Mutations in a minibinder designed against a cyanobacterial nucleotide pyrophosphohydrolase

Target, nucleotide pyrophosphohydrolase from Cyanobacteriota: MYRTSAEMFDFSCRLIIRALKKQNKTLVESYRKTLSALAGFDYTTEIFTTVLMELSATDSKTLEWTLNNFYDLETHLDLLEEVKDLVCLTLAAQGFIPGEDFSADWTGKILVKESAYNCLEESLPTPYRSLLPKVVQVTDN

Starting binder: SEEEIKRLRELIEKLKELKRRSKNIFLRLRVNYLVRGAEGMIESGRATKAQLEERVNFLEFAVKQTRAFVEREEAAAQ

Backbone model:
Amino acid sequence: MYRTSAEMFDFSCRLIIRALKKQNKTLVESYRKTLSALAGFDYTTEIFTTVLMELSATDSKTLEWTLNNFYDLETHLDLLEEVKDLVCLTLAAQGFIPGEDFSADWTGKILVKESAYNCLEESLPTPYRSLLPKVVQVTDN
Amino acid sequence: SEEEIKRLRELIEKLKELKRRSKNIFLRLRVNYLVRGAEGMIESGRATKAQLEERVNFLEFAVKQTRAFVEREEAAAQ
Repeated sequence: MYRTSAEMFDFSCRLIIRALKKQNKTLVESYRKTLSALAGFDYTTEIFTTVLMELSATDSKTLEWTLNNFYDLETHLDLLEEVKDLVCLTLAAQGFIPGEDFSADWTGKILVKESAYNCLEESLPTPYRSLLPKVVQVTDN
Repeated sequence: SEEEIKRLRELIEKLKELKRRSKNIFLRLRVNYLVRGAEGMIESGRATKAQLEERVNFLEFAVKQTRAFVEREEAAAQ
């Protein structure tokens, strides 16, 4: 059956999602290696970020398992920077004042009041909560 | 090759706009990766016309896919 390159990309994403739902790390790693060898660029990163994006909208349990068991978020500085940006945007949208209610410290973490932290937990999807301690620190103020 | 580079820059800007509309950190990360790769290809000055054409085609696809995701995200938020 004929398939476009867009259809082949979507098929690869679904195949990996299926393997992740079964918690089959070995099969997912096999797919990663095969795709990297065939594509000739960081195609694996494109596939996995797309898979995480789709799971975030459709299957938060599989996403959470993937983040905890397969994908080491501690080594992905870009992901943590996006979480920090989203934290700042969320707090500003809720009426918190930069420099007063939250601010960056010398380590790059965002210092927040307890009320701002509680707001983040209520406003952010559950999978993002596991990332909050890596980028946010509650202050005594 | 100038036409392809111009189109790549246009697609990069479309991806950045879509990123700004989204609260999904994985979409935002994907956009960052796509942008970094395309900008790197442009800055290197070493990409062939065929490589640039292939990248344009892929980013056209990525923009359409990203737009669809952002539109679904926005609809779900209403």

All structures and binding outcomes here are computed predictions, and none has been tested experimentally.

1. The starting binder, the first parent, has phenylalanine 26 mutated to leucine and leucine 34 to lysine, both in helix 2. Phe26 sits among target Leu52, Met53, Ser56, Leu63, Leu67, Leu79 and Tyr128, while Leu34 touches target Glu46. What the pair produces is much weaker predicted binding. No reliable complex emerges. Leucine may underfill this largely hydrophobic pocket, though the mutations cannot be judged separately.

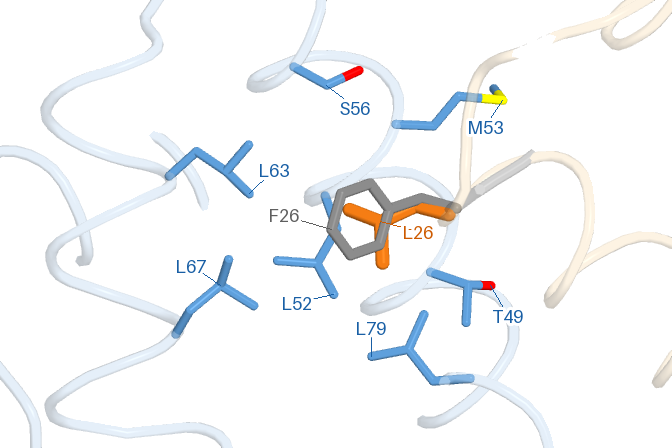
Phenylalanine 26 to leucine, laid onto the parent's pose near target Leu52, Met53 and Leu79, with the old side chain gray, the new one orange and target residues blue. Only one of the repeated predictions is pictured each time, with dashes for its possible hydrogen bonds; the text goes by what most predictions agree on, which may be fewer bonds.

2. Binder phenylalanine 58, which rests against target Phe9 from helix 3, is mutated to lysine. On the matter of this mutation, predicted binding suffers. Lys58 forms a salt bridge with target Glu46, which apparently does not repay the lost aromatic packing.

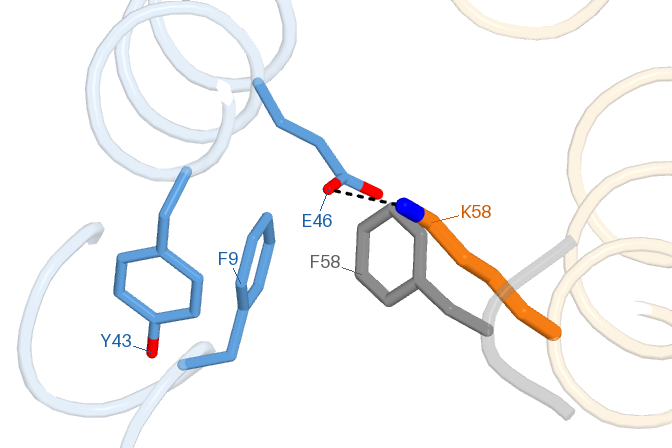
Phenylalanine 58 to lysine, with target Phe9, Tyr43 and Glu46.

3. Binder tyrosine 33, in helix 2 and touching target Thr45, is mutated to glutamate. The likely effect is that binding gets stronger. Glu33 lies along target Thr45, Glu46 and Thr49 and hydrogen-bonds to Thr49, suggesting that a slimmer, flexible acceptor suits these threonines. Binder Phe58 also gains target Ser5 and Ala6, while binder Lys23 leaves target Leu86. This variant becomes the parent.

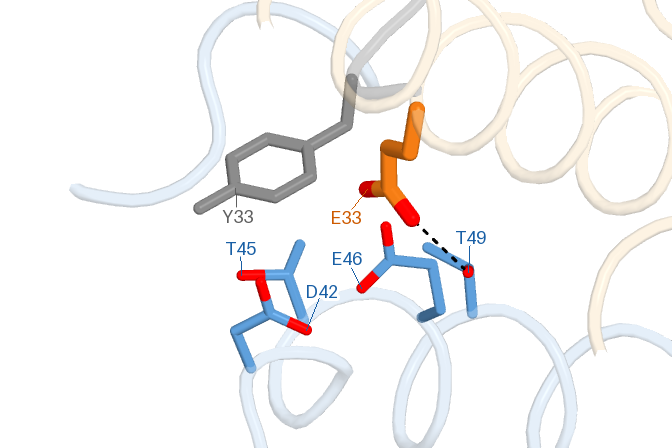
Tyrosine 33 to glutamate, with target Thr45, Glu46 and Thr49.

4. Binder phenylalanine 26, in its hydrophobic pocket, is mutated to leucine, and arginine 55 to tyrosine. Arg55, in helix 3, makes a salt bridge with target Asp42 and a hydrogen bond with target Tyr43. Once this variant is considered, binding is expected to decrease sharply relative to the parent. The binder cannot be placed with confidence. Both Leu26 variants fare badly, which casts suspicion on that mutation, but the loss of arginine's charge could also matter.

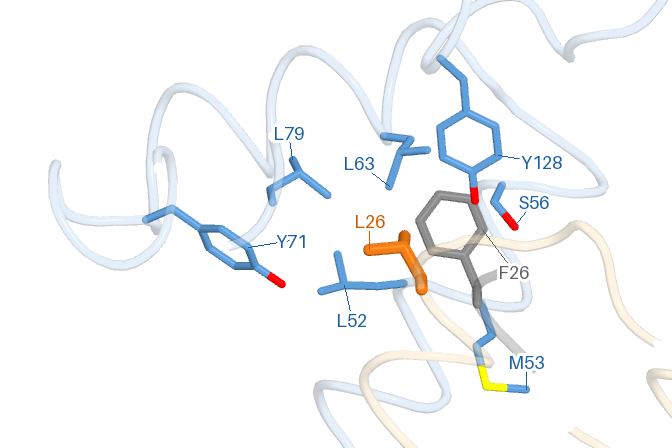
Phenylalanine 26 to leucine, with target Leu52, Met53, Leu63 and Tyr128.

5. In binder helix 2, leucine 29 is mutated to lysine and arginine 30 to alanine. Leu29 contacts target Thr49, Asp78 and Leu79; Arg30 hydrogen-bonds to target Thr50 and lies against target Met53. These mutations produce far weaker predicted binding. There is no trustworthy pose, perhaps because two adjacent sources of contact are disturbed at once.

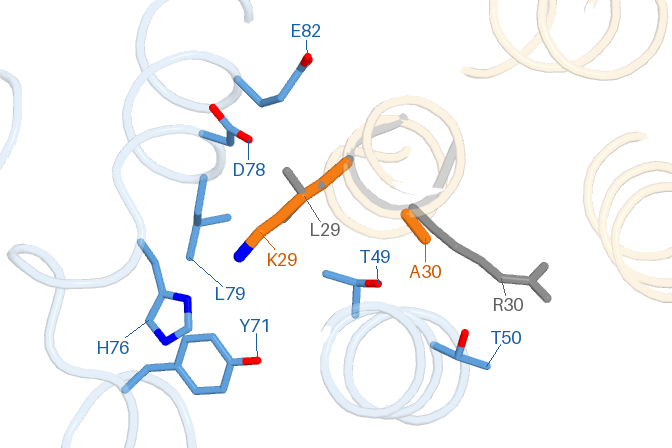
Leucine 29 to lysine and arginine 30 to alanine, laid onto the parent's pose near target Thr49, Thr50, Asp78 and Leu79.

6. Binder glutamate 33, hydrogen-bonded to target Thr49, is mutated to aspartate, and phenylalanine 69, which covers target Met53 and Ala57 from helix 3, to histidine. For this pair, predicted binding suffers heavily. The binding geometry is left uncertain. Aspartate may be too short to reach Thr49, and histidine too polar for the methionine surface; either could be responsible.

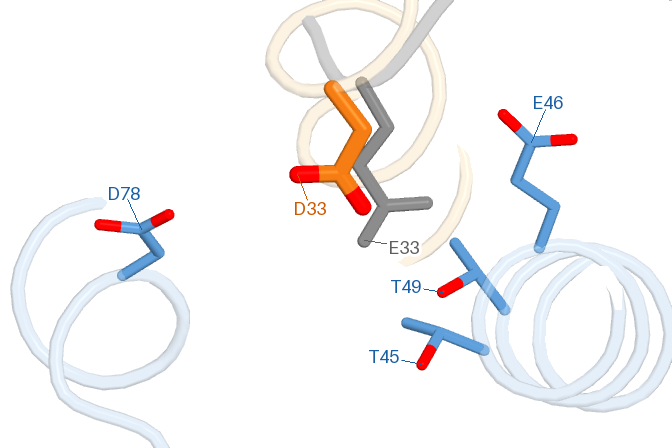
Glutamate 33 to aspartate, with target Thr45, Glu46 and Thr49.

7. In binder helix 3, glutamate 54 is mutated to alanine and phenylalanine 58 to glutamate. Glu54 hydrogen-bonds to target Ser5 and Tyr43, and Phe58 fits against target Ser5, Ala6, Phe9 and Tyr43. The likely effect is that binding gets much weaker. Neither new residue keeps a lasting contact, and binder Arg30 loses target Thr50. Alanine cannot make the side-chain hydrogen bonds, and glutamate is probably ill suited to an aromatic patch bordered by acids.

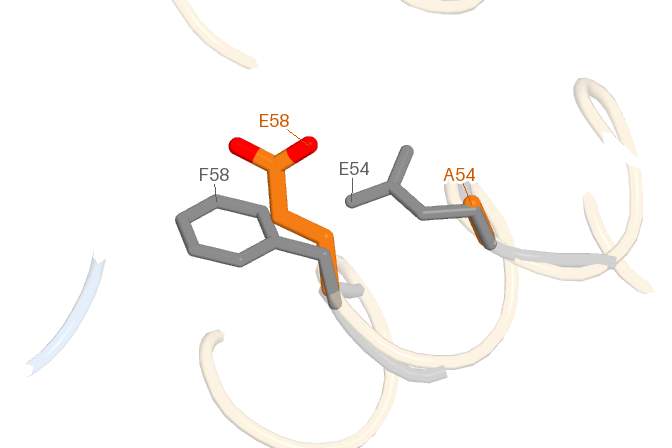
Glutamate 54 to alanine and phenylalanine 58 to glutamate, with the parent laid onto the new pose and no target residue close enough to draw.

8. Binder glutamate 54, the partner of target Ser5 and Tyr43, is mutated to aspartate, and arginine 67, a helix 3 residue with no persistent target contact, to glutamate. With this variant, binding is expected to increase relative to the parent. Asp54 keeps only the hydrogen bond to Ser5, and Glu67 stays out of the interface, so the contacts do not explain the gain. Both mutations pass into the new parent.

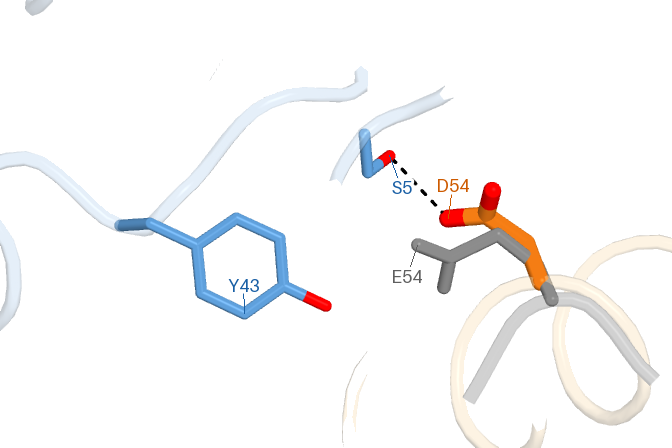
Glutamate 54 to aspartate, with target Ser5 and Tyr43.

9. Binder phenylalanine 58, on the patch around target Phe9 and Tyr43, and threonine 66, further along helix 3 without a stable target contact, are both mutated to lysine. The result is weaker predicted binding. Lys58 pairs with target Asp42, Lys66 with target Glu46, and the binder shifts. Binder Asn24 gains target Met53 and binder Ile25 gains a backbone hydrogen bond to target Tyr128, while binder Phe26, Leu29 and Arg30 each lose contact with part of the target. As in variant 2, salt bridges seem a poor exchange for the ring at 58.

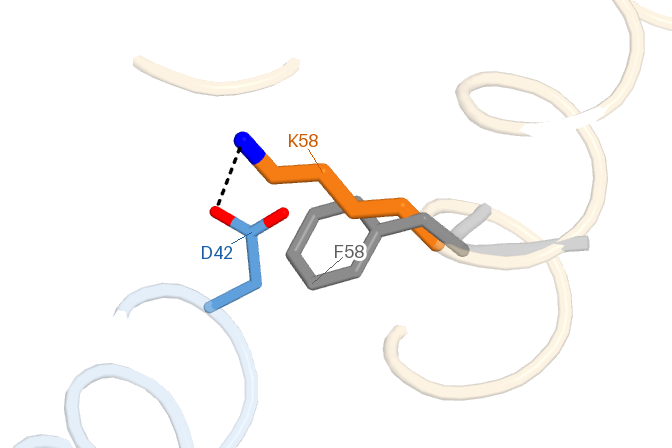
Phenylalanine 58 to lysine, with target Asp42 and the parent laid onto the new pose.

10. Binder glycine 37, in helix 2, is mutated to phenylalanine, and threonine 66 to lysine. Neither original residue touches the target consistently. As for this pair, predicted binding is essentially unaffected. Phe37 finds no partner, Lys66 bridges to target Glu46, and the binder shifts with the same gains and losses elsewhere as in variant 9. Since Phe58 is retained here, its replacement looks like the cause of that earlier decline. The parent is kept.

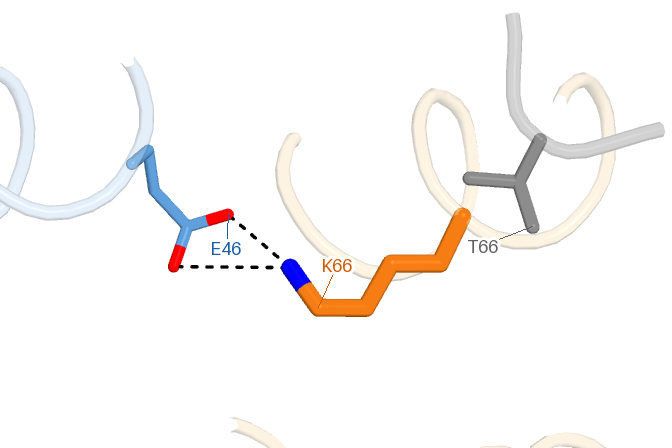
Threonine 66 to lysine, with target Glu46.

11. Binder leucine 29, which contacts target Thr49, His76, Asp78 and Leu79, is mutated to arginine, and phenylalanine 58, beside target Phe9 and Tyr43, to lysine. The likely effect is that binding gets far weaker. No dependable arrangement is found, possibly because both interface helices lose hydrophobic packing together.

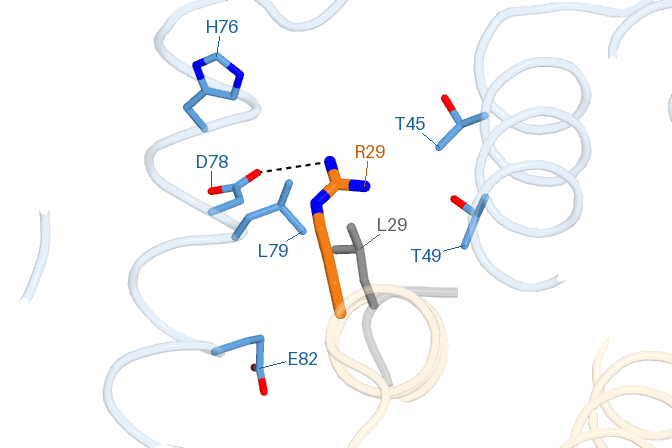
Leucine 29 to arginine, with target Thr49, His76, Asp78 and Leu79.

12. Binder leucine 29, between target Thr49 and Leu79, is mutated to arginine alone. Binding is expected to decrease greatly relative to the parent. Arg29 lies against target Thr75 and Leu79 but forms no salt bridge. Binder Glu33 loses its packing against target Thr49, and binder Arg55 and Phe58 theirs against target Tyr43. In this setting the longer side chain appears to bring an unpaired charge and loosen the wider fit.

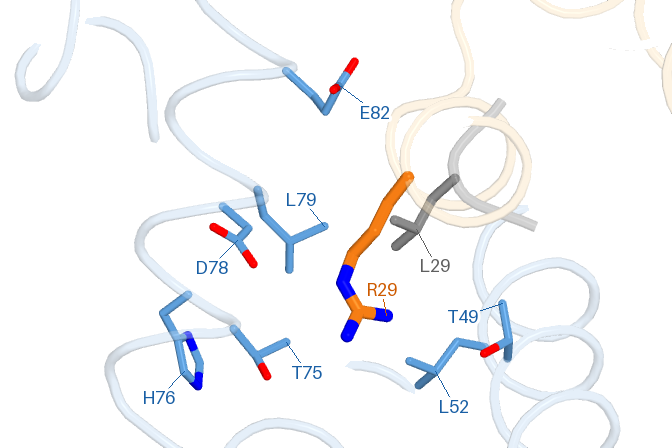
Leucine 29 to arginine, with target Thr75, Asp78 and Leu79.

13. In binder helix 3, phenylalanine 61 is mutated to methionine and phenylalanine 69 to tyrosine. Phe61 meets target Ala6, Phe9 and Asp10; Phe69 meets target Met53 and Ala57. What these mutations produce is much weaker predicted binding. Tyr69 preserves the contacts at its position, whereas Met61 retains only Ala6. Binder Phe26 also loses target Leu79, and binder Glu33 its hydrogen bond to target Thr49. Lost ring packing against Phe9 is a plausible cause, although the added hydroxyl at 69 may contribute.

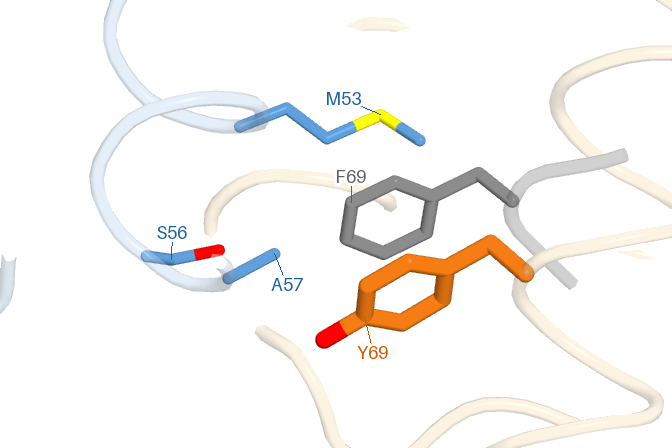
Phenylalanine 69 to tyrosine, with target Met53, Ser56 and Ala57.

14. Binder threonine 66, which has no lasting hold on the target, is mutated to lysine alone. On this mutation, the prediction is that binding is about unchanged. Lys66 bridges to target Glu46, and binder Asn24 and Ile25 gain bonds to target Met53 and Tyr128. These gains seem to be offset as binder Phe26, Leu29 and Arg30 part from target Tyr128, Thr49 and Thr50, respectively. The parent stands.

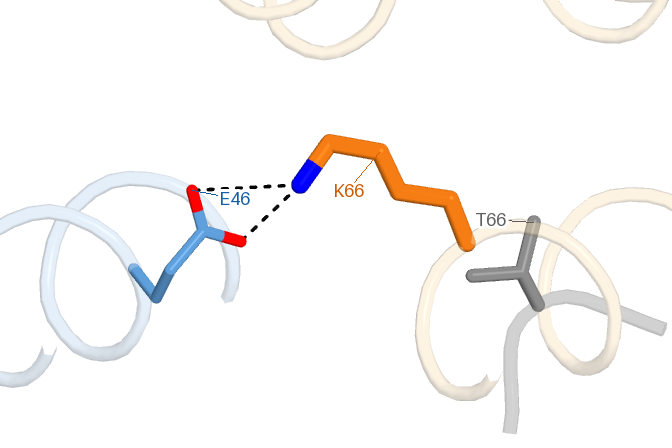
Threonine 66 to lysine, with target Glu46.

15. In binder helix 3, phenylalanine 58, against target Phe9 and Tyr43, is mutated to serine, and glutamine 65, which only grazes target Asp10, Thr50 and Glu54, to aspartate. The likely effect is that binding gets much weaker. No convincing complex results. Serine presumably leaves the aromatic patch uncovered, and aspartate may be repelled by the nearby acids.

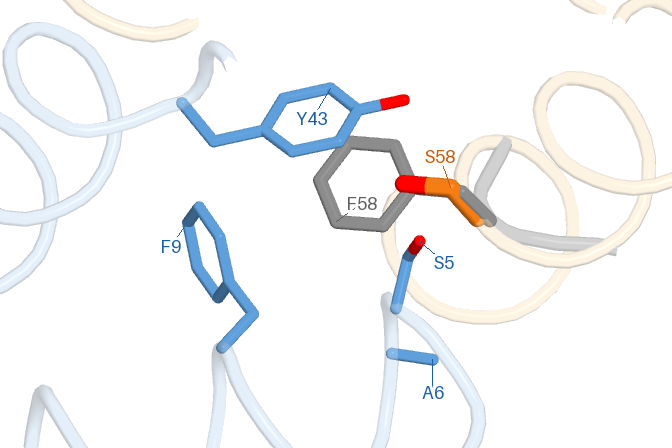
Phenylalanine 58 to serine, laid onto the parent's pose near target Ser5, Ala6, Phe9 and Tyr43.

16. Binder asparagine 24, which hydrogen-bonds to target Ser56 from the loop before helix 2, is mutated to arginine. Binding is expected to fall steeply relative to the parent. This mutation alone leaves the binder without a reliable placement. A compact polar residue may be needed both to meet Ser56 and to cap the helix that carries binder Ile25 and Phe26.

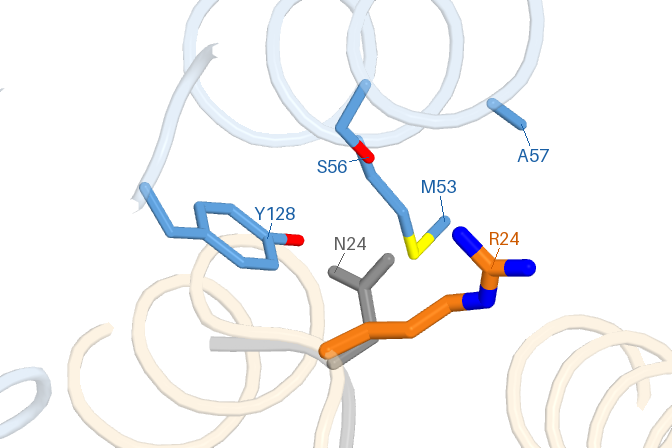
Asparagine 24 to arginine, with target Met53, Ser56 and Ala57.

17. Binder leucine 29, against target Thr49, His76, Asp78 and Leu79, is mutated to arginine, and threonine 66, without a regular target partner, to lysine. Together they produce tighter predicted binding. The binder shifts, and Arg29 now forms a salt bridge with target Asp78 and a hydrogen bond with target Thr75 while touching target Leu79. Lys66 pairs with target Glu46, and binder Arg30 trades target Thr50 for Asp42, although binder Lys19 loses target Glu82. Alone, Arg29 is strongly unfavorable and Lys66 neutral, so Lys66 may support a position in which the arginine can satisfy its charge. Both mutations are kept.

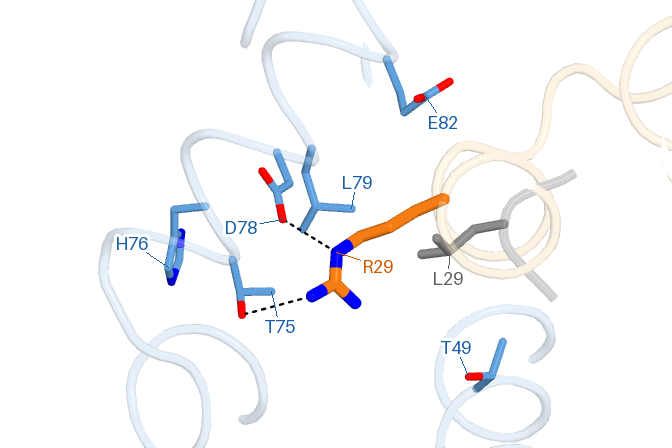
Leucine 29 to arginine, with target Thr75, Asp78 and Leu79.

Variant 17 is the best design overall, with a confidently modelled interface and much stronger predicted binding than the starting binder. It carries Arg29, Glu33, Asp54, Lys66 and Glu67.

Final binder: SEEEIKRLRELIEKLKELKRRSKNIFLRRRVNELVRGAEGMIESGRATKAQLEDRVNFLEFAVKQKEAFVEREEAAAQ

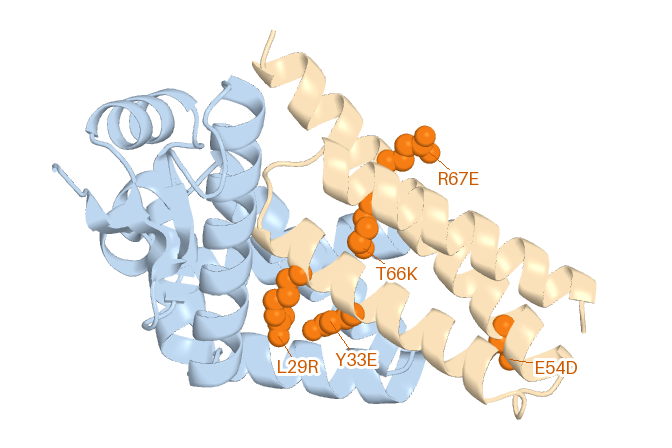
The final complex, with the target pale blue, the binder pale orange and side chains that differ from the start as orange spheres.

Against this target, the predictions favor a hydrophobic center flanked by positive charge. Binder Ile25 and Phe26 supply the center, filling the surface around target Leu52, Met53, Leu79 and Val83, with the compact Asn24 bonded to target Ser56. On helix 3 they favor phenylalanine at 58, 61 and 69, although only 58 is mutated alone. In the final pose Phe61 covers target Phe9 and Tyr43, Phe69 covers target Met53, and Phe58 has moved against target Asp42 and Glu46.

Around this center, long basic side chains meet the target's acids: binder Arg28 pairs with target Glu82 and Asp85, Arg29 with Asp78, Arg30 with Asp42 and Glu46, Arg55 with Asp42, and Lys66 with Glu46. Glutamate is favored over tyrosine at binder position 33, and Asp54 with Glu67 as a pair, though none of these contacts the target in the final pose. The predictions argue against charged or small polar residues at 58, arginine at 24, arginine at 29 without Lys66 and, less certainly, leucine at 26. A new salt bridge does not by itself improve predicted binding; its value depends on the packing it displaces and on how the whole binder sits.